Client: The target is a PRC-barrel domain protein from Methanosarcinaceae: MTKPEMLSAESIKKDPIKDSSGKEIGKFIDFMVDMEKNTIPYVIVSLNIREGYVGVPWEIFKKGDGHYFLPDVDNSKLMDAPGFPENEWPDVTIRDFEERVNEHFGTRAFGRKMT

The starting nanobody, numbered sequentially along its chain, is: QLQLVESGGGLVQAGGSLRLSCTASGFTGVMGWFRQGPGKEREFVASIGRYTGYAYYADSVKGRFTISRDNAKNTLYLQMNSLKSEDTAVYYCAATSPRGFYGYFSQEYYAYWGKGTRVTVSS

This is the structural model for those sequences.
């Protein structure tokens, strides 16, 4: 069965995030769009194991049947991922938050590395 | 600005118990305990979120230490049971900024630190 190439964000948000054992560990909250590059560098999720919201790179998710999962990420990694309170989204530079997300998960930073 | 003051350190025999307290002067996000033993780098001990009460522990203390907080008193606690000589350290209270990014164990997330309280476990 061929998986669709295009999905709506609303459709994606209906599916749970699961670990490799099939246990639900969280849900999607929002998709962050880079307006300069027209990409989705990271997403905002809630996780059952911690309070608040957490940034996770979109590229490390894998799609399963009726769910998404993070095949190479354990709970320790998720507990220490950069997060923020539900009622207080970051009011500092969004680029700084994205960089922290990418550094934490070892993914390529969006935007130029300036060293 | 935000100040964290630890108390409850002291000398205790191996196998004994000790309870540390930390009073914050204002609102805090995630709070935690770190420790620095003789000749060692500062290491994570335990942390706890403000709202859900979920706690995270270093493997070396899991099952022996319990972190808790009383938000009405702005106070963080660490109950330390079954103490071992390797638990000898200066224990630091720490808190994340309520407006900043946070995680639960990397010390880079913790913007505020107490001066520490010394715990010595003798055999």

Consultant: All structures and binding outcomes here are computational predictions, and none has been measured.

Client: What does G103D do to the nanobody?

Consultant: The predicted effect is strongly negative. Gly103 only grazes the target's Arg50, Met79, Asp80 and Ala81, and with aspartate the binder has no reliable placement. There may be too little room for a side chain. The starting design remains the template.

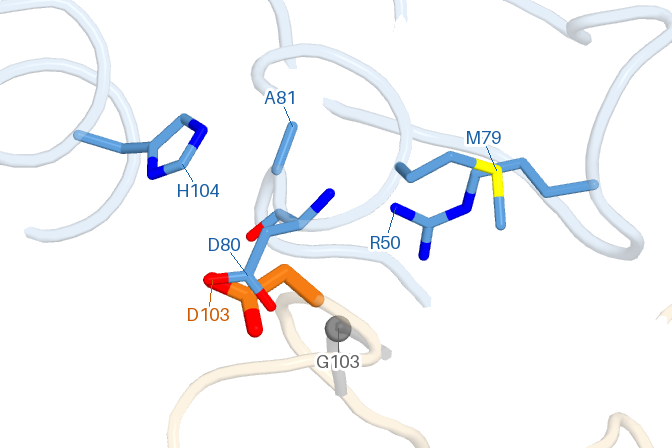
G103D, laid onto the template's pose, shows the old residue in gray, the new in orange, and target Arg50, Met79, Asp80 and Ala81 in blue. Throughout, dashed lines are the polar contacts of just the one model drawn; the text follows the consensus of the predictions, so the two can differ.

Client: And G29Y?

Consultant: Its predicted effect is positive. Gly29 has no stable contact, whereas Tyr29 rests against the target's Pro85. Aromatic rings pair well with proline, which probably explains the gain. This variant becomes the template.

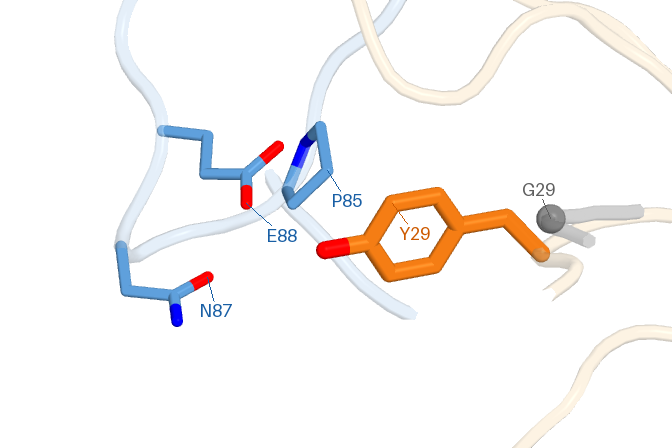
G29Y is shown with target Pro85, Asn87 and Glu88.

Client: How does Y51K fare?

Consultant: The prediction is neutral, so the template stands. Lysine keeps the backbone hydrogen bond to the target's Glu51, while binder positions 51 and 52 stop packing against that residue. That packing seems dispensable.

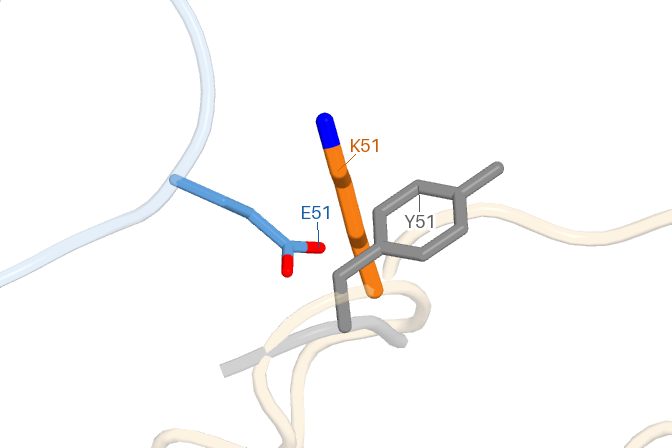
Y51K appears beside target Glu51.

Client: What about R50S in the binder?

Consultant: Essentially no change is predicted, and the template keeps arginine. Both residues hydrogen-bond to the target's Glu51 through their backbone, so the positive charge apparently adds little.

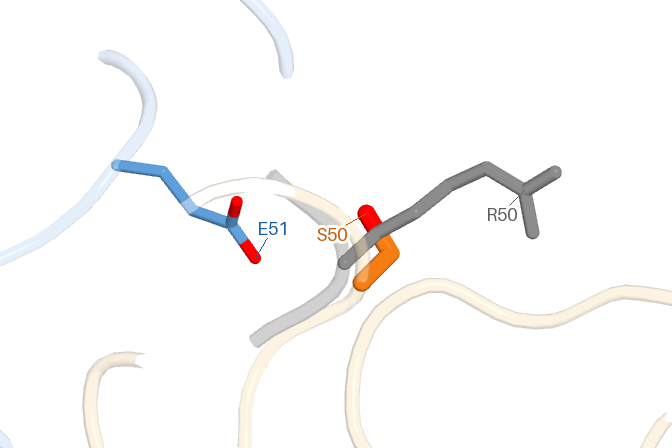
R50S is drawn with target Glu51.

Client: What happens with F101W/Y109W?

Consultant: The pair has a positive predicted effect and joins the template. Trp101 retains phenylalanine's contacts with target Pro90 and Phe97 and also reaches Ile94 and Asp96. Trp109, like tyrosine, lies against target Pro82 and Arg100 and bonds to the Asp80 backbone, but it trades packing against Asp80 for a hydrogen bond to its side chain. The larger rings may cover this surface better, though neither mutation can be credited alone.

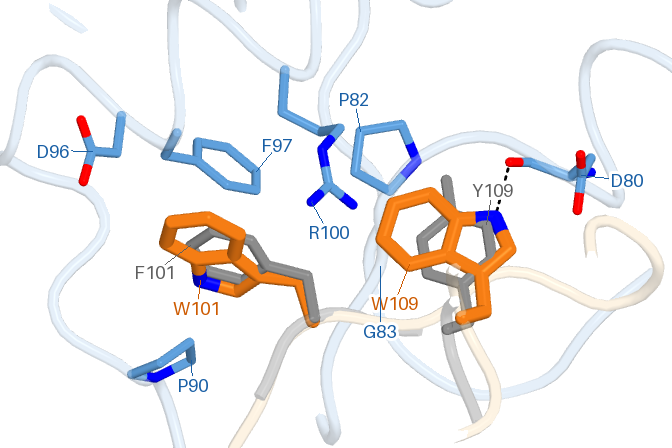
F101W/Y109W is shown among target Asp80, Pro82, Pro90, Asp96, Phe97 and Arg100.

Client: And Y104V/W109Q?

Consultant: Strongly negative, by prediction, so neither is kept. In the template, Tyr104 leans on target Arg50 and Met79, and its backbone bonds to Met79 and Asp80, while Trp109 engages target Asp80, Pro82 and Arg100. The variant cannot be placed with confidence. Losing both rings plausibly removes much support, but their shares cannot be separated.

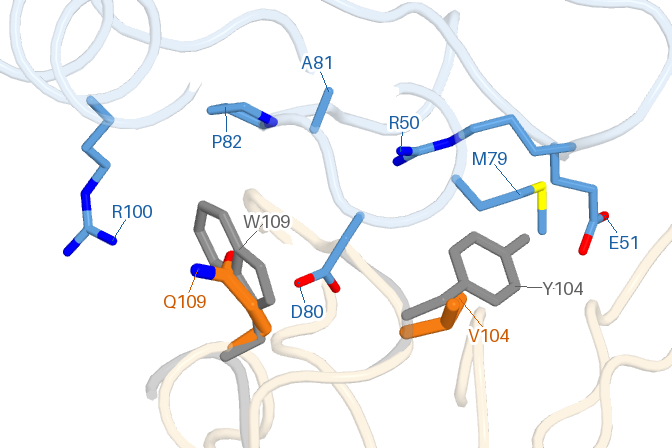
Y104V/W109Q appears with target Arg50, Met79, Asp80, Pro82 and Arg100.

Client: What does Y51K do on the current template?

Consultant: The predicted effect is again neutral, and tyrosine stays. The backbone bond to target Glu51 survives, while packing from binder positions 51 and 52 disappears. The binder's Tyr54 also picks up contact with the target's Arg50.

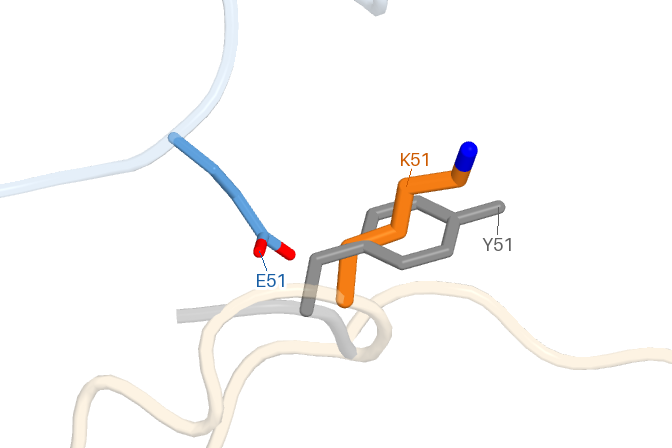
Y51K is pictured next to target Glu51.

Client: How about G49A/Y54I?

Consultant: A large negative effect is predicted, leaving the template unchanged. Binder Gly49 just brushes target Glu51, and binder Tyr54 sits against target Asn48 and Ile49, hydrogen-bonding to the Asn48 backbone. No dependable arrangement emerges for the variant. Crowding by alanine, loss of the tyrosine, or both could be responsible.

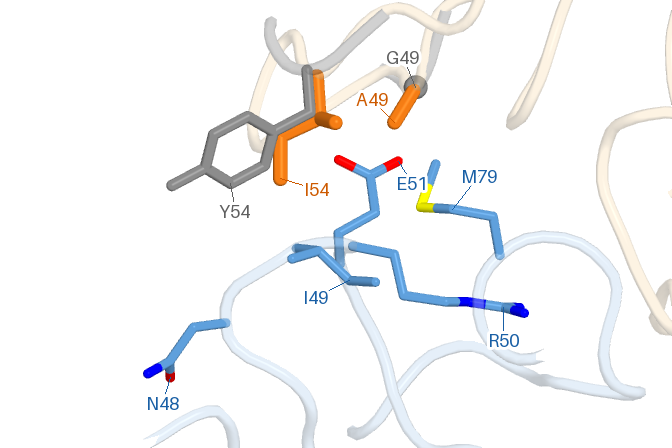
G49A/Y54I is overlaid on the template's pose near target Asn48, Ile49 and Glu51.

Client: And R50S on this template?

Consultant: It is neutral in the predictions here too, and is not carried forward. Serine preserves the backbone bond to target Glu51, an interaction that needs no particular side chain.

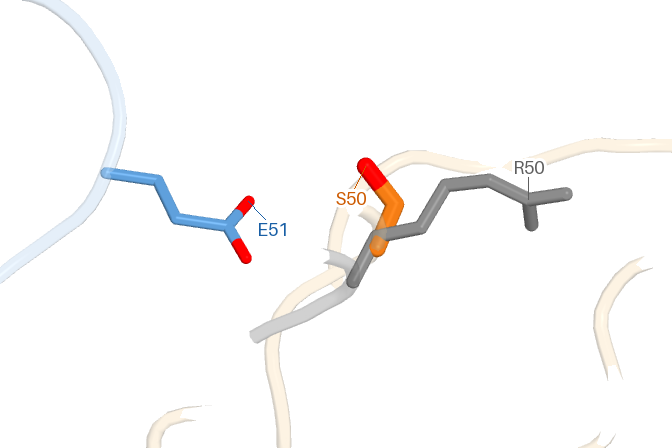
R50S is seen alongside target Glu51.

Client: What comes of F105I?

Consultant: The predicted effect is positive, making this the template. Isoleucine, like phenylalanine, touches target Ser76 and Asp80 and bonds to Asp80 through its backbone, so the local contacts don't explain the gain. Elsewhere, binder Thr52 gains a hydrogen bond to target Glu51, and binder Tyr54 meets target Arg50. The smaller side chain perhaps lets the nanobody settle better.

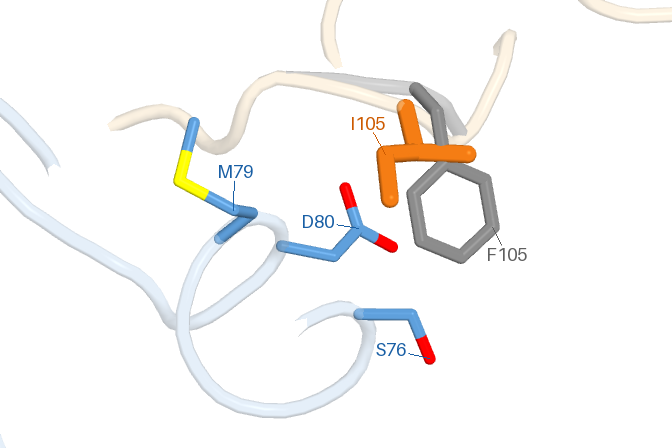
F105I is shown with target Ser76, Met79 and Asp80.

Client: What about G103Q?

Consultant: It comes out strongly negative in the prediction, and glycine stays. Light contact with target Arg50 and the stretch from Met79 to Ala81 gives way to an uncertain binding mode. Glutamine is uncharged yet fares like aspartate, which points to size or backbone shape as the problem.

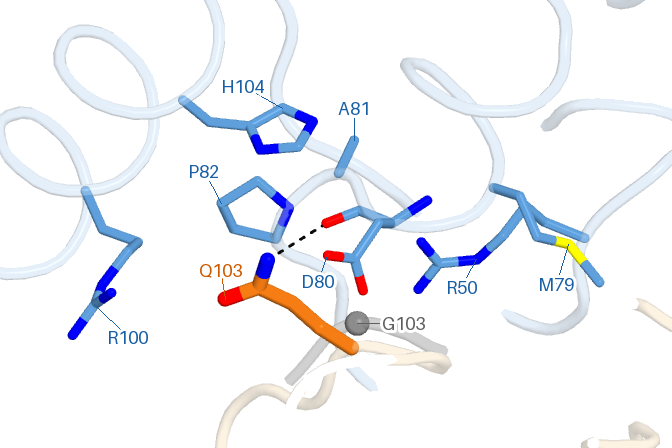
G103Q appears amid target Arg50, Met79, Asp80 and Ala81.

Client: And R50N/G103R?

Consultant: This variant's predicted effect is strongly negative, so it is dropped. Without a trustworthy pose, neither binder position 50's bond to target Glu51 nor the glancing contacts of position 103 can be traced. G103R is the likelier cause, since position 50 tolerates serine and the other replacements of Gly103 fare badly alone.

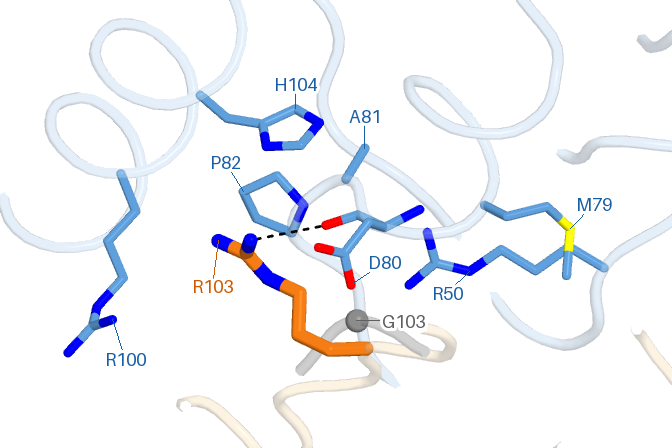
G103R is drawn with target Arg50, Met79, Asp80 and Ala81.

Client: How does I105Y compare with the template?

Consultant: The predicted effect is negative, and isoleucine remains. Tyrosine keeps the backbone bond and packing with target Asp80 but loses touch with Ser76. Its long, polar-tipped ring may fit this spot poorly.

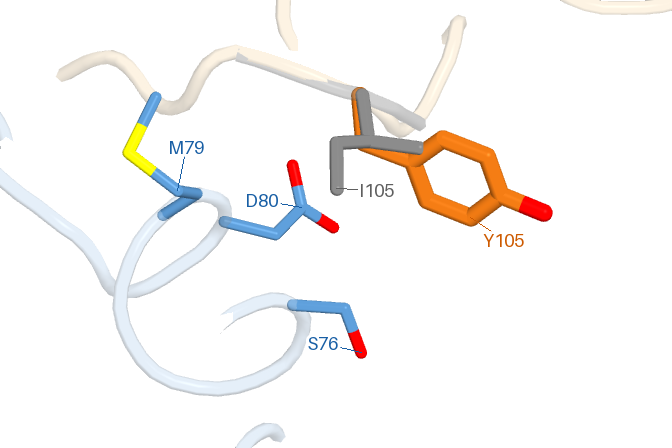
I105Y is pictured with target Ser76, Met79 and Asp80.

Client: And I105T?

Consultant: Also negative in the prediction, so the template holds. Threonine retains the backbone bond and adds a side-chain hydrogen bond to target Asp80, but gives up isoleucine's packing against Ser76 and Asp80. Nonpolar contact seems worth more here than the added bond.

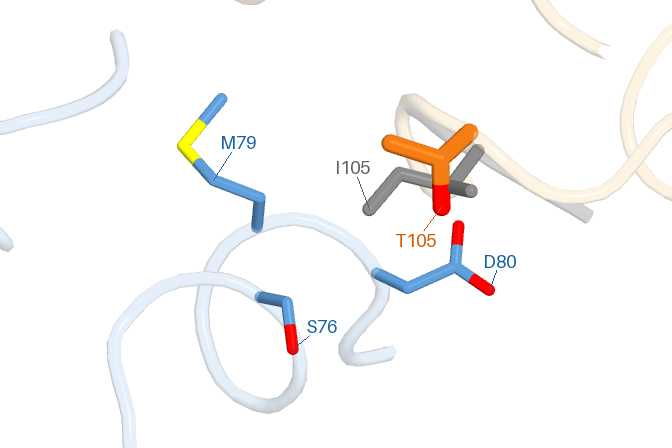
I105T is shown beside target Ser76, Met79 and Asp80.

Client: What does W109F do?

Consultant: It has a negative predicted effect and is set aside. Phenylalanine lies against target Asp80 and Arg100, but loses Pro82 and tryptophan's hydrogen bonds to Asp80. Its smaller ring has no hydrogen-bond donor, which may account for the decline.

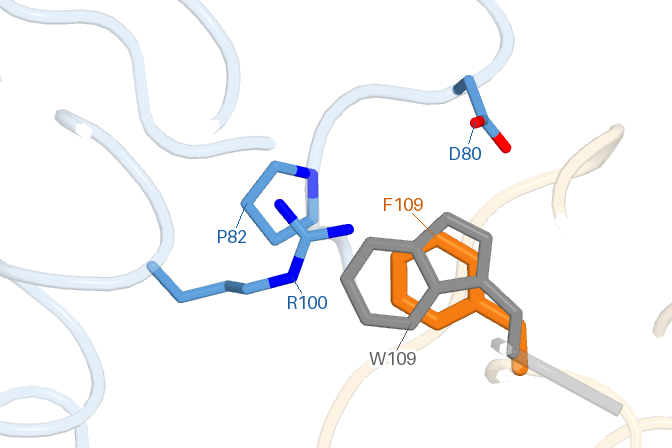
W109F appears with target Asp80, Pro82 and Arg100.

Client: What about W109E?

Consultant: The predicted effect is large and negative, so tryptophan stays. Glutamate forms a salt bridge with target Arg100, but loses tryptophan's packing and hydrogen bonds and puts a negative charge near target Asp80. Those costs probably outweigh the salt bridge.

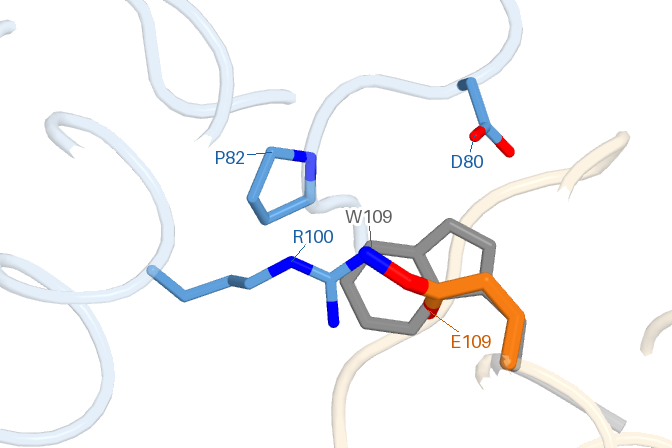
W109E is drawn near target Asp80, Pro82 and Arg100.

Client: How does R50K/Y102H fare?

Consultant: The predicted effect is negligible, and the template is unchanged. Lys50 keeps the backbone bond to target Glu51. His102 keeps tyrosine's backbone bonds to target Arg50 and Gly83, but not its packing against Phe84 and Pro85. Meanwhile, binder Tyr29 exchanges a hydrogen bond with target Glu88 for bonding and packing with Glu51, which might compensate.

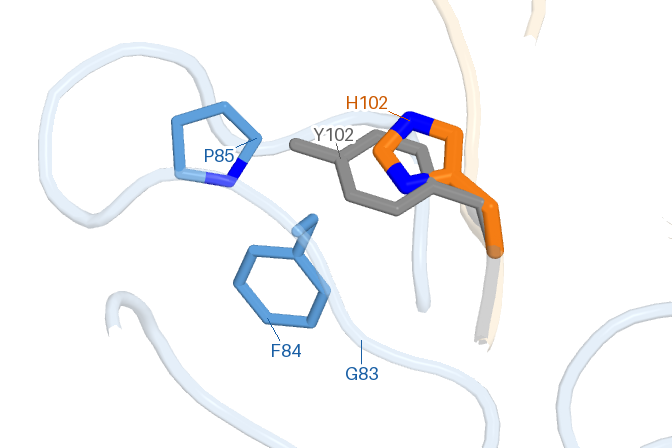
Y102H is shown with target Gly83, Phe84 and Pro85.

Client: And W109H?

Consultant: A negative effect is predicted, and histidine is not adopted. It preserves the hydrogen bonds to target Asp80 but loses contact with Pro82 and Arg100. Binder Trp101 gains target Arg100 while losing Ile94, and binder Tyr29 loses its bond to target Glu88. Together with W109F, this suggests that position 109 benefits from both a donor and a broad ring.

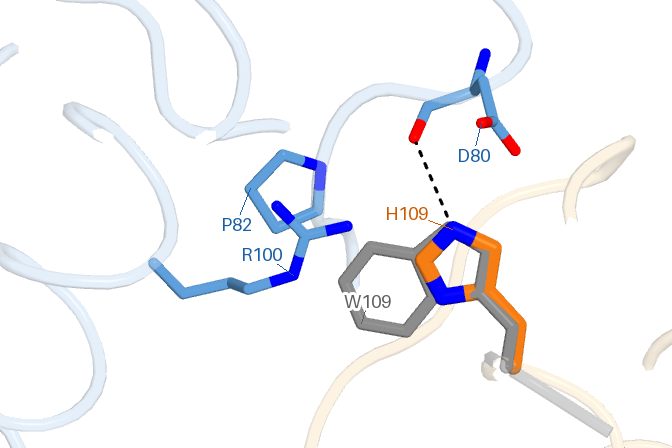
W109H is pictured beside target Asp80, Pro82 and Arg100.

Client: Which design ranks highest overall?

Consultant: The template carrying G29Y/F101W/F105I/Y109W, whose predicted effect relative to the start is strongly positive, with a confidently modelled interface. Its sequence is: QLQLVESGGGLVQAGGSLRLSCTASGFTYVMGWFRQGPGKEREFVASIGRYTGYAYYADSVKGRFTISRDNAKNTLYLQMNSLKSEDTAVYYCAATSPRGWYGYISQEWYAYWGKGTRVTVSS

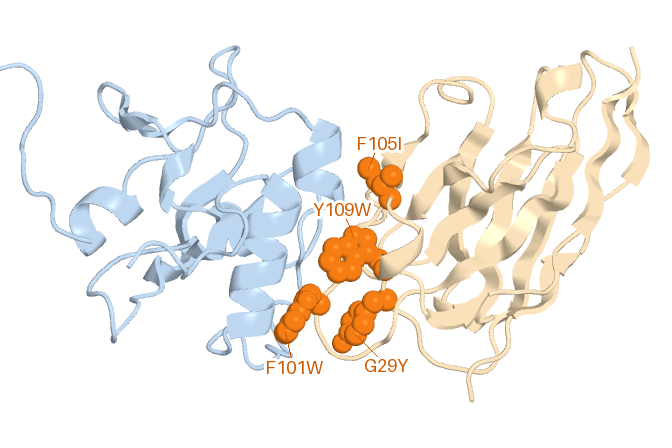
The whole complex shows the target in pale blue and the binder in pale orange, with the G29Y/F101W/F105I/Y109W side chains as orange spheres.

Client: So what does this target want from a binder?

Consultant: The predictions favor a nanobody whose residues 101 to 109 hug the target from Met79 to Pro85, with hydrogen bonds converging on target Asp80 from binder Tyr104, Ile105, Ser106 and Trp109. They favor glycine at binder position 103, a compact hydrophobic side chain at 105, and tryptophan at 109 to bond with target Asp80 while covering Pro82 and Arg100. Tyrosine at binder position 29 adds contact with target Pro85. The binder's aromatic Tyr54, Trp101 and Tyr104 also look worth keeping, though the evidence for each comes from paired mutations.

Binder positions 50, 51 and 102 hydrogen-bond through their backbones and appear tolerant of the replacements considered. The predictions argue against adding a side chain at 103, using polar residues at 105, and placing smaller rings at 109 or, especially, a negative charge there beside the target's Asp80.